The starting design was a nanobody (VHH) that sat across the strands and adjoining surface of its target, a BrnT family toxin from Erwiniaceae. All structures and binding effects described here were computed, and none was measured.

Target sequence: MPLLYLHHGYTYEWDSKKAQHNLDKHKISFELACEVFDDPNILSTRDLSEIYGEERWQHLGEIKGCVVLLVVSTDRNDNIRIISARKALPKEIGRYRQW

Starting nanobody: QVQLVESGGGLVQAGGSLRLSCAASGFTGSIDKMGWYRQAPGKEREFVAAILSIGGITYYADSVKGRFTISRDNAKNTVYLQMNSLKPEDTAVYYCAVRAQEEGGPPFLVLYWGQGTQVTVSS

Predicted complex (target, then binder):
């Protein structure tokens, strides 16, 4: 069962084992990752790769006014399912700031 | 061919309401975000409101929070801006904006603009 998380009126979900793995690997919690959606300048692109077997979105957004994250999500009915989150690379930060 | 068709602008008394619509057509790829900007004479174009495709998350400029509401009809690819409690300061040309990545197009997002609809709020 996915963990459900309400943040600013929107529902997020994730696998708790994947969330723990992401925290161990990237030092980014999925609770923190949801904050990218508070950023009105969020840059979202759809990843149509057949490798995943499902449609995925990549989001570049700034949190805490200072750190740009890359968050990967997919749709689950009315929920946003968080798949992974990490700090954006310099090239990705550049892409985010050009908007 | 991509088209953005705005409607709903006009002249209204202060305190009144208007509803803007923007019908988007001709997109073959994914739309990231739809929204509204405005430009008053002699001023730079400024952000008003946006709605994200994923999750339907909405964003508003501080100057319009509590008065304006953005919504969308995904079946029609149409975004709406309900403008209540209008003030003379809201007088501007309002532009629909759509950010999208087209199938077979450039590998990056492209921002598309409507031609604008005039909103005039008289005191």
């Amino acid at each position: 069962m996915p963990l459900l998380y309400l943040h600013h009126g929107y529902t997020y979900e994730w696998d708790s084992k994947k969330a723990q793995h992401n925290l161990d690997k990237h030092k980014i919690s999925f609770e923190l990752a949801c904050e990218v959606f508070d950023d009105p300048n969020i840059l979202s692109t759809r990843d149509l790769s057949e490798i995943y077997g499902e449609e995925r979105w990549q989001h570049l957004g700034e949190i805490k006014g200072c750190v740009v994250l890359l968050v990967v999500s997919t749709d689950r009915n009315d929920n946003i399912r968080i798949i992974s989150a990490r700090k954006a690379l310099p090239k990705e930060i550049g892409r985010y700031r050009q908007w | 061919q991509v088209q953005l068709v705005e409607s709903g602008g006009g002249l209204v008394q202060a305190g009144g309401s208007l509803r803007l619509s923007c019908a988007a057509s001709g997109f073959t790829g994914s739309i990231d975000k739809m929204g509204w900007y405005r430009q008053a004479p002699g001023k730079e174009r400024e952000f008003v409101a946006a709605i994200l495709s994923i999750g339907g998350i909405t964003y508003y400029a501080d100057s319009v929070k509590g008065r304006f509401t953005i919504s969308r009809d995904n079946a029609k690819n149409t975004v709406y801006l309900q403008m209540n409690s209008l003030k003379p300061e809201d007088t501007a040309v309002y532009y629909c904006a759509v950010r999208a990545q087209e199938e077979g197009g450039p590998p990056f997002l492209v921002l598309y603009w409507g031609q604008g609809t005039q909103v005039t709020v008289s005191s």

Numbering runs sequentially along each chain and follows no antibody scheme. The binder's CDR2 laid L52, I54, I57 and Y59 over a largely nonpolar surface that included target Y10, F37, I42, W57 and I80. Binder D32 and K33 in CDR1, with R99 in CDR3, hydrogen-bonded to the target backbone at S44, P40 and I42, respectively. Further along CDR3, L109 and L111 rested against target W99. Each trial was compared with the reference, the best design up to that point.

## Trial 1: T58L+Y59I+E103F

In CDR2, the T58 backbone hydrogen-bonded to target Y10, while Y59 bonded to the target's F37 backbone and covered F37 through P40, plus I42. E103 in CDR3 had no steady partner. The variant ranked worse and could not be placed reliably. Losing the tyrosine was a plausible cause, though no change was isolated.

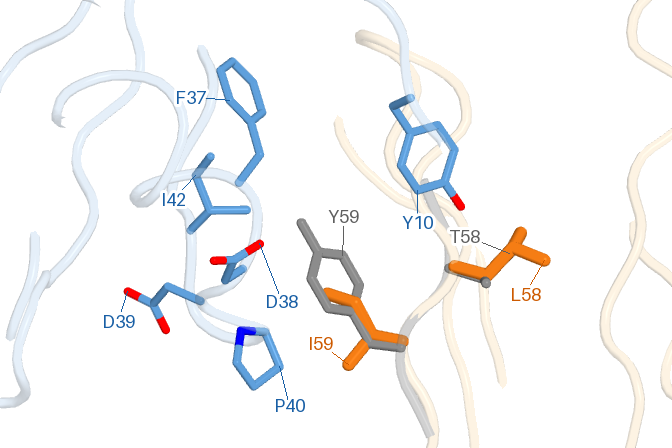
Y59I and T58L overlaid on the earlier pose, with old side chains gray, new ones orange, and target residues including Y10, F37 and P40 blue. In every panel, a dashed line is a polar contact in that particular model; the text goes by what most predictions agree on, which may be fewer bonds.

## Trial 2: I57Y

I57 in CDR2 nestled among target Y10, F37 and I80. The calculation strongly disfavored tyrosine there and gave no dependable pose. The ring was probably a poor fit for the space.

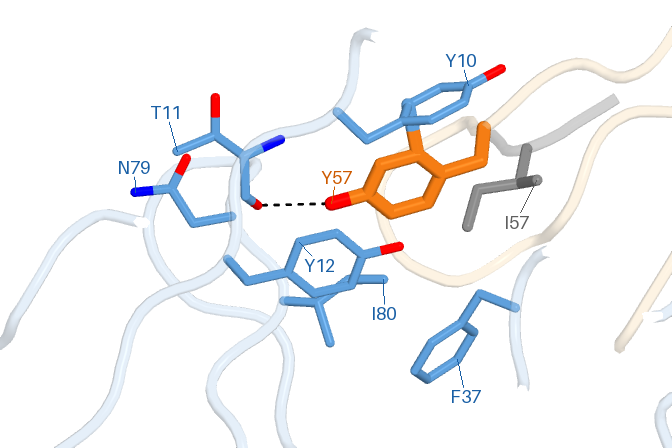
I57Y beside target Y10, Y12, F37 and I80.

## Trial 3: L52S

L52 in CDR2 leaned on target F37 and I42. Serine was inferior by the score, and the binder's placement became uncertain. A small polar group presumably covered those nonpolar side chains poorly.

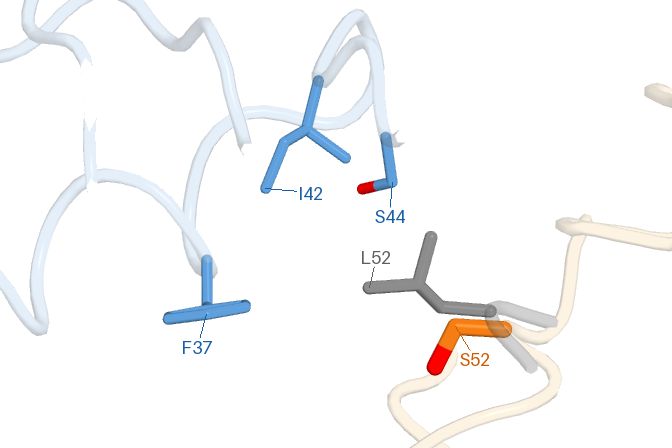
L52S overlaid on the earlier pose, near target F37, I42 and S44.

## Trial 4: I57K

Lysine replaced the isoleucine that touched target Y10, F37 and I80. This design ranked far worse, with no trustworthy pose. As with tyrosine, shape may have been the problem, here compounded by a charge in nonpolar surroundings.

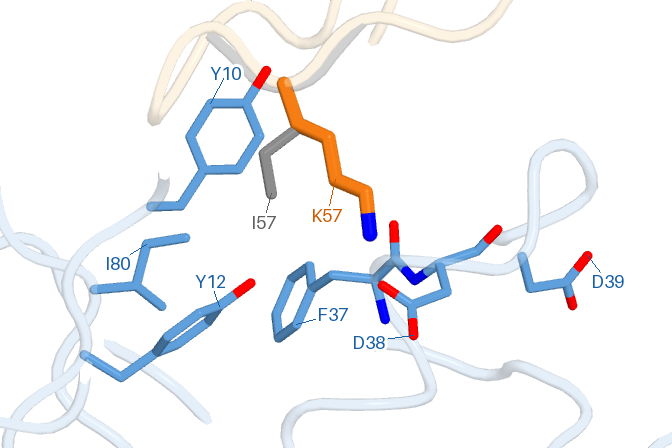
I57K overlaid on the earlier pose, with target Y10, F37, D38 and I80.

## Trial 5: L52D+R99F+E103N

Binder L52 touched target F37 and I42, and binder R99 bonded to the target's I42 backbone while lying against L43 and W99. Binder E103 made no lasting contact. The combination was heavily disfavored, and its pose was unresolved. A carboxylate on a nonpolar patch or the loss of arginine's hydrogen bond could each have contributed.

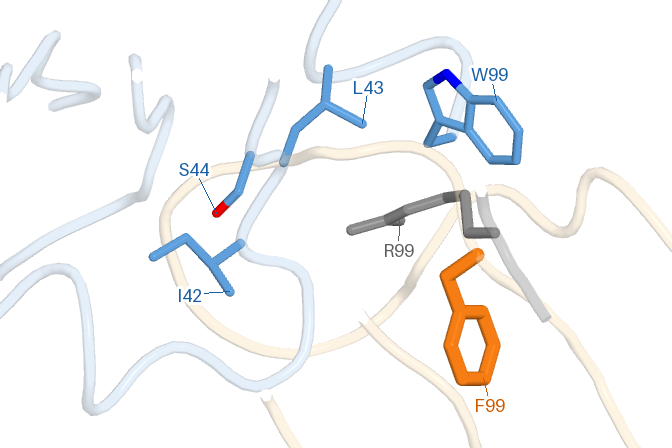
R99F overlaid on the earlier pose, beside target I42, L43, S44 and W99.

## Trial 6: K33I+R99T+V110F

Binder K33 and R99 bonded to the target backbone at P40 and I42, whereas V110 in CDR3 only grazed target W99. The result was far inferior by the score, and no reliable complex emerged. Removing both long hydrogen-bond donors was a likely cost, although the added phenylalanine could not be excluded.

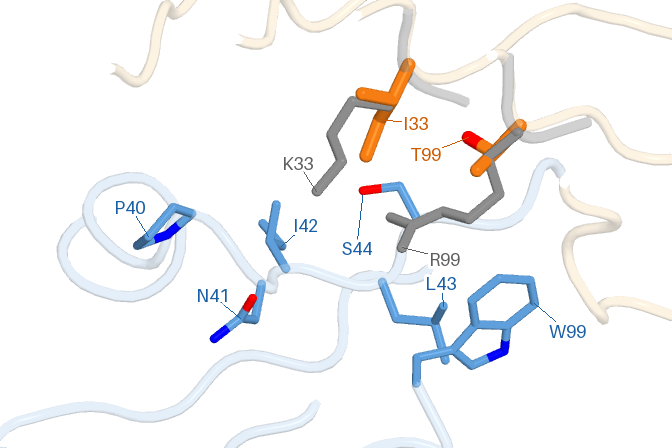
R99T and K33I overlaid on the earlier pose, with target P40, I42 and W99.

## Trial 7: E103G

E103 in CDR3, which had no stable hold on the target, became glycine. The modelled interface improved, and this design became the reference. G103 had no steady partner either, but binder Q101 now met target T45, while binder Y59 lost target D38. Direct contacts did not explain the gain; glycine may have let the loop settle differently.

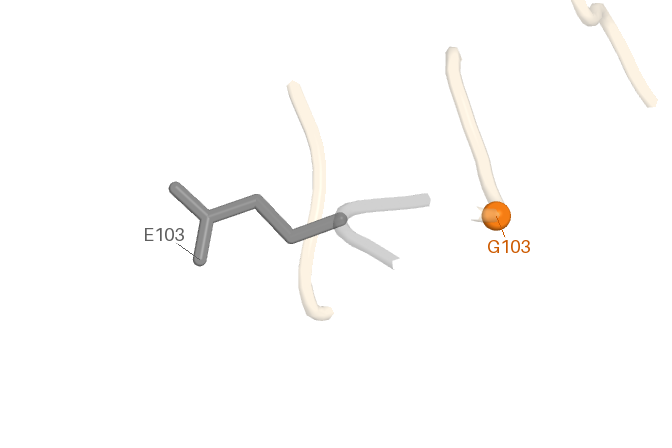
E103G with the old binder overlaid on the new pose and no target residue near enough to draw.

## Trial 8: I57L

Binder I57, seated against target Y10, F37 and I80, was exchanged for its isomer. The variant ranked far worse and lacked a credible pose. Since leucine preserved size and hydrophobicity, this result, together with tyrosine and lysine, suggested a need for isoleucine's particular beta-branched shape.

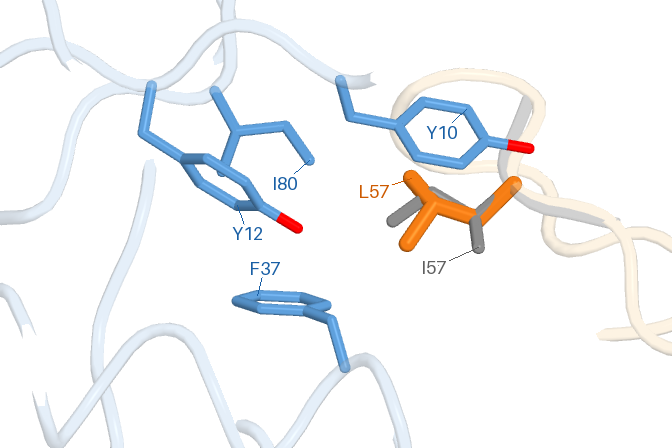
I57L among target Y10, Y12, F37 and I80.

## Trial 9: I54F

I54 in CDR2 lay against target W57, H59 and D75. Phenylalanine was favored by the calculation and was carried forward. The ring kept those partners and also reached target F37, S73, T74 and I80, although binder S30 lost target R46. It appeared to fill a hollow that isoleucine had only partly occupied.

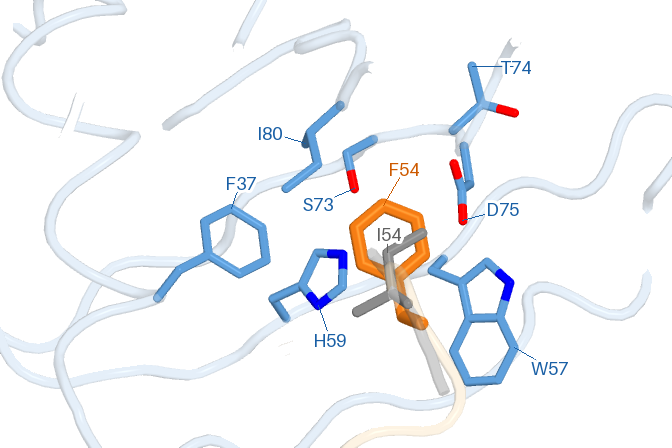
I54F with target F37, W57, H59, D75 and I80.

## Trial 10: D32E

D32 in CDR1 touched target S44 and hydrogen-bonded to its backbone. With glutamate, the modelled interface improved greatly, and the change entered the reference. E32 made the same contacts, so these did not account for the gain. The extra methylene may have allowed a more comfortable bond geometry.

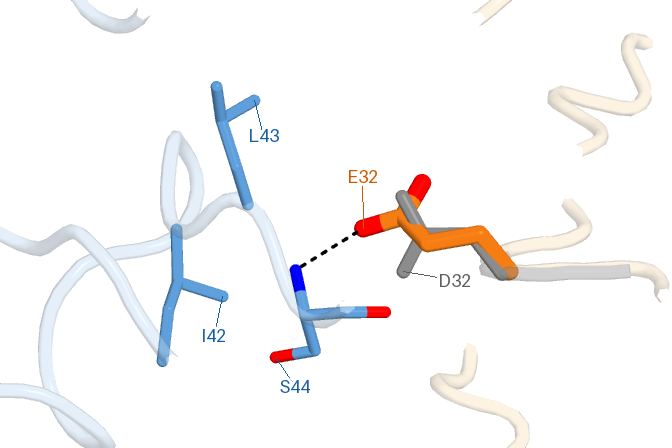
D32E beside target I42, L43 and S44.

## Trial 11: T58I

Binder T58 engaged target Y10 through a backbone hydrogen bond. Isoleucine ranked about the same and was not adopted. The bond persisted, consistent with an interaction that depended little on the side chain.

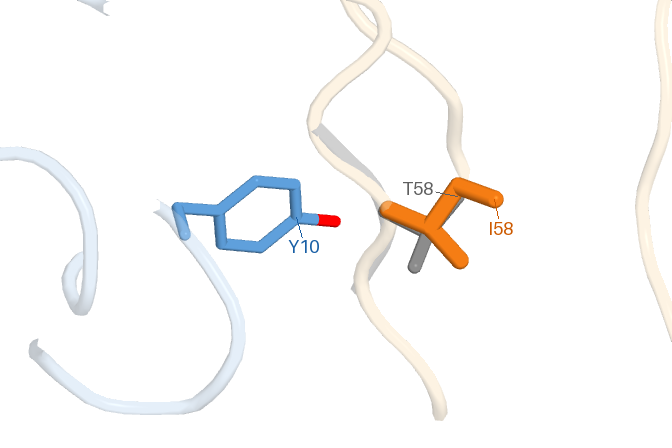
T58I next to target Y10.

## Trial 12: R99E+L109R+V110I

In CDR3, R99 bonded to the target's I42 backbone and touched its W99. Binder L109 covered target L43, T45 and W99, and binder V110 just brushed that tryptophan. The calculation strongly disfavored the set, leaving the pose in doubt. Glutamate cannot donate arginine's hydrogen bond, and R109 put charge on a mostly nonpolar patch; either might have been responsible.

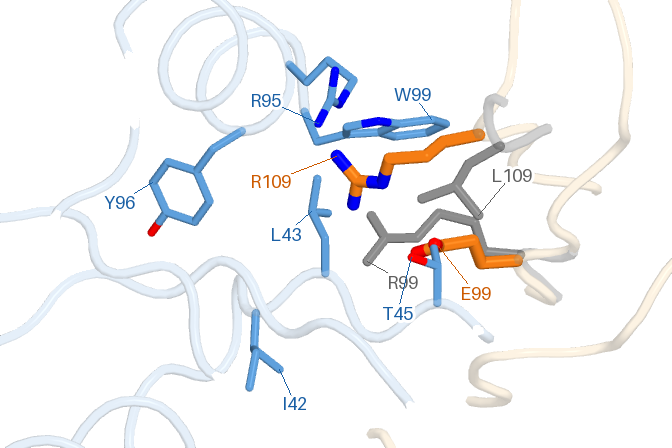
L109R and R99E overlaid on the earlier pose, with target I42, L43, T45, R95 and W99.

## Trial 13: L109T

Binder L109, spanning target L43, T45 and W99, was changed alone. The modelled interface deteriorated sharply. Threonine retained only target L43, and contacts gained by binder Y59 with target D38 and binder R99 with target L43 did not compensate. The site seemed to need leucine's nonpolar reach.

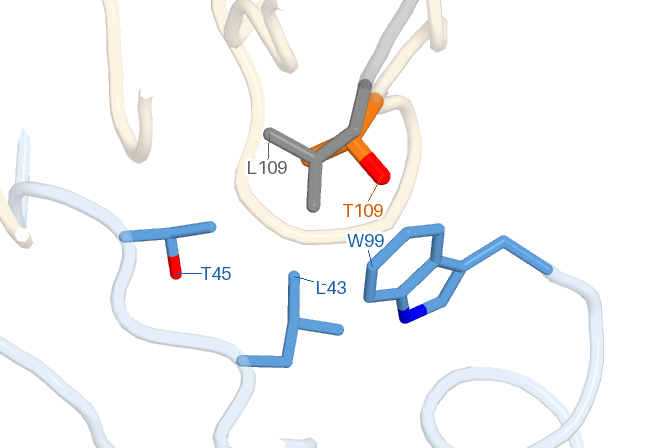
L109T against target L43, T45 and W99.

## Trial 14: F54I

Binder F54, surrounded by target F37, W57, H59, S73 through D75 and I80, reverted to isoleucine. This ranked far worse. I54 reached only target W57, H59 and D75, and binder Y59 lost target I42. Binder S30 and T58 gained hydrogen bonds to target R46 and Y10, and binder P107 met target R95, but filling the hollow apparently mattered more.

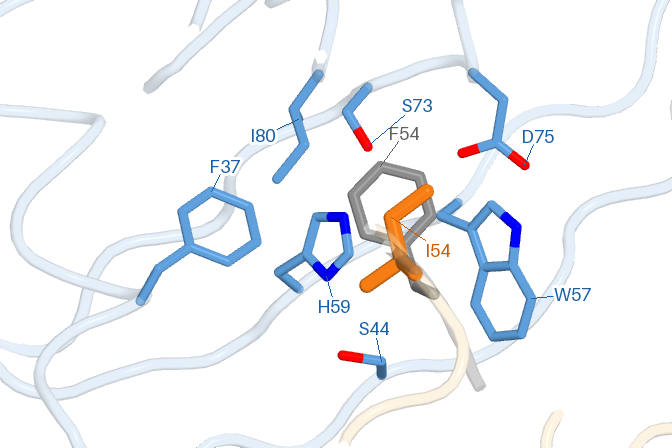
F54I with target F37, W57, H59, D75 and I80.

## Trial 15: F54K+Y59L+R99M

Binder F54 occupied the hollow by target W57 and H59. Binder Y59 and R99 bonded to the target backbone at F37 and I42 and rested on nearby side chains. The variant was far inferior by the score and had no well-defined placement. Lost aromatic packing and lost hydrogen bonds were both plausible causes, but could not be separated.

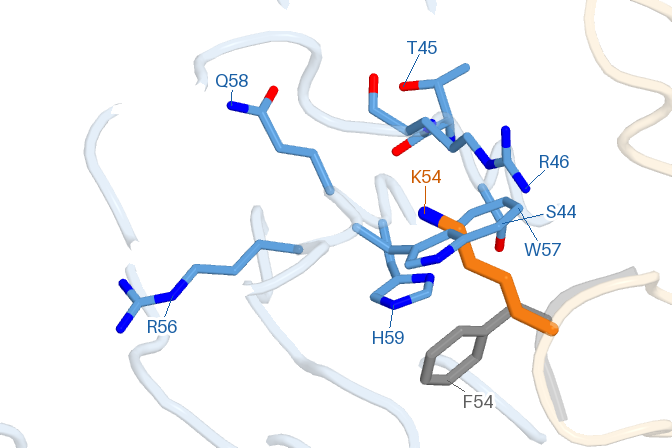
F54K overlaid on the earlier pose, near target S44, R46, W57 and H59.

## Trial 16: K33R+T58I+P107E

Binder K33 bonded to the target's P40 backbone, the binder's T58 backbone bonded to target Y10, and P107 in CDR3 touched target T45. The combination was superior by the score and became the reference. R33 bonded to the target backbone at both P40 and I42, I58 kept its bond, and E107 lay against target R95. The binder's G55 backbone also gained a bond to target D75, and binder P106 met target L60.

T58I had been neutral alone, which pointed toward the other changes. Arginine's broader donor group or an acid near target R95 could have helped, but neither was tested separately.

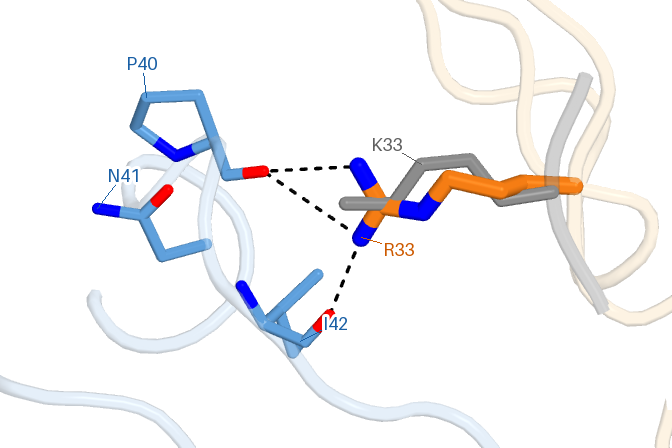
K33R beside target P40, N41 and I42.

## Trial 17: G55E+E107P+L109E

The backbone of G55 in CDR2 bonded to target D75, binder E107 touched target R95, and binder L109 covered target L43, T45 and W99. The modelled interface deteriorated greatly, so the reference stood. E55 touched target I80 and brought its charge close to target D75, while P107 scarcely reached target R95. E109 formed a hydrogen bond with target T45 and a salt bridge with target R95, but left L43 and W99.

Elsewhere, binder E32 shifted from target S44 to T45, binder F54 lost target D75, and binder R99 gained target L43. Charge repulsion and the lost contacts probably outweighed the new polar interactions.

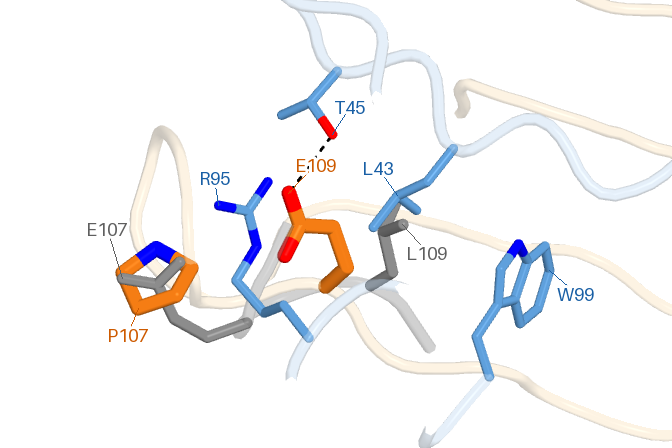
L109E and E107P with target L43, T45, R95 and W99.

## The design and the target's preferences

The best design came from trial 16. It carried D32E+K33R+I54F+T58I+E103G+P107E, ranked far better than the start, and had a confidently predicted interface.

Final nanobody: QVQLVESGGGLVQAGGSLRLSCAASGFTGSIERMGWYRQAPGKEREFVAAILSFGGIIYYADSVKGRFTISRDNAKNTVYLQMNSLKPEDTAVYYCAVRAQEGGGPEFLVLYWGQGTQVTVSS

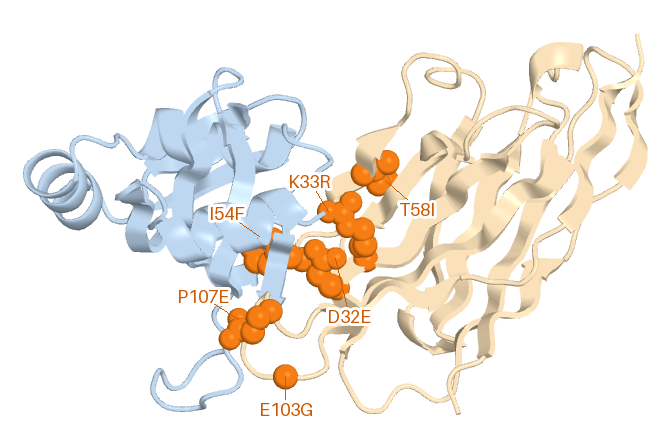
The whole final complex, with the target pale blue, the binder pale orange and side chains that differ from the start as orange spheres.

The predictions favored closely fitted nonpolar side chains in CDR2: phenylalanine at binder position 54 for the hollow by target W57 and H59, isoleucine at 57 against target Y10, F37 and I80, and leucine at 52 beside target I42. In CDR3, they favored leucine at 109 across target L43, T45 and W99.

They also favored long polar side chains that reached the target's backbone. Glutamate at binder position 32 had the clearest support, while the case for binder R33, Y59 and R99 rested on contacts and combined changes. Glycine was preferred to glutamate at binder position 103, position 58 accepted threonine or isoleucine, and glutamate at 107 was supported only in combination.

The calculation argued against shrinking binder residues 52, 54 or 109, and against replacing binder I57 even with leucine. Less directly, it disfavored charges on the nonpolar patches, an acid beside target D75, and removing the groups that hydrogen-bonded to the target's backbone.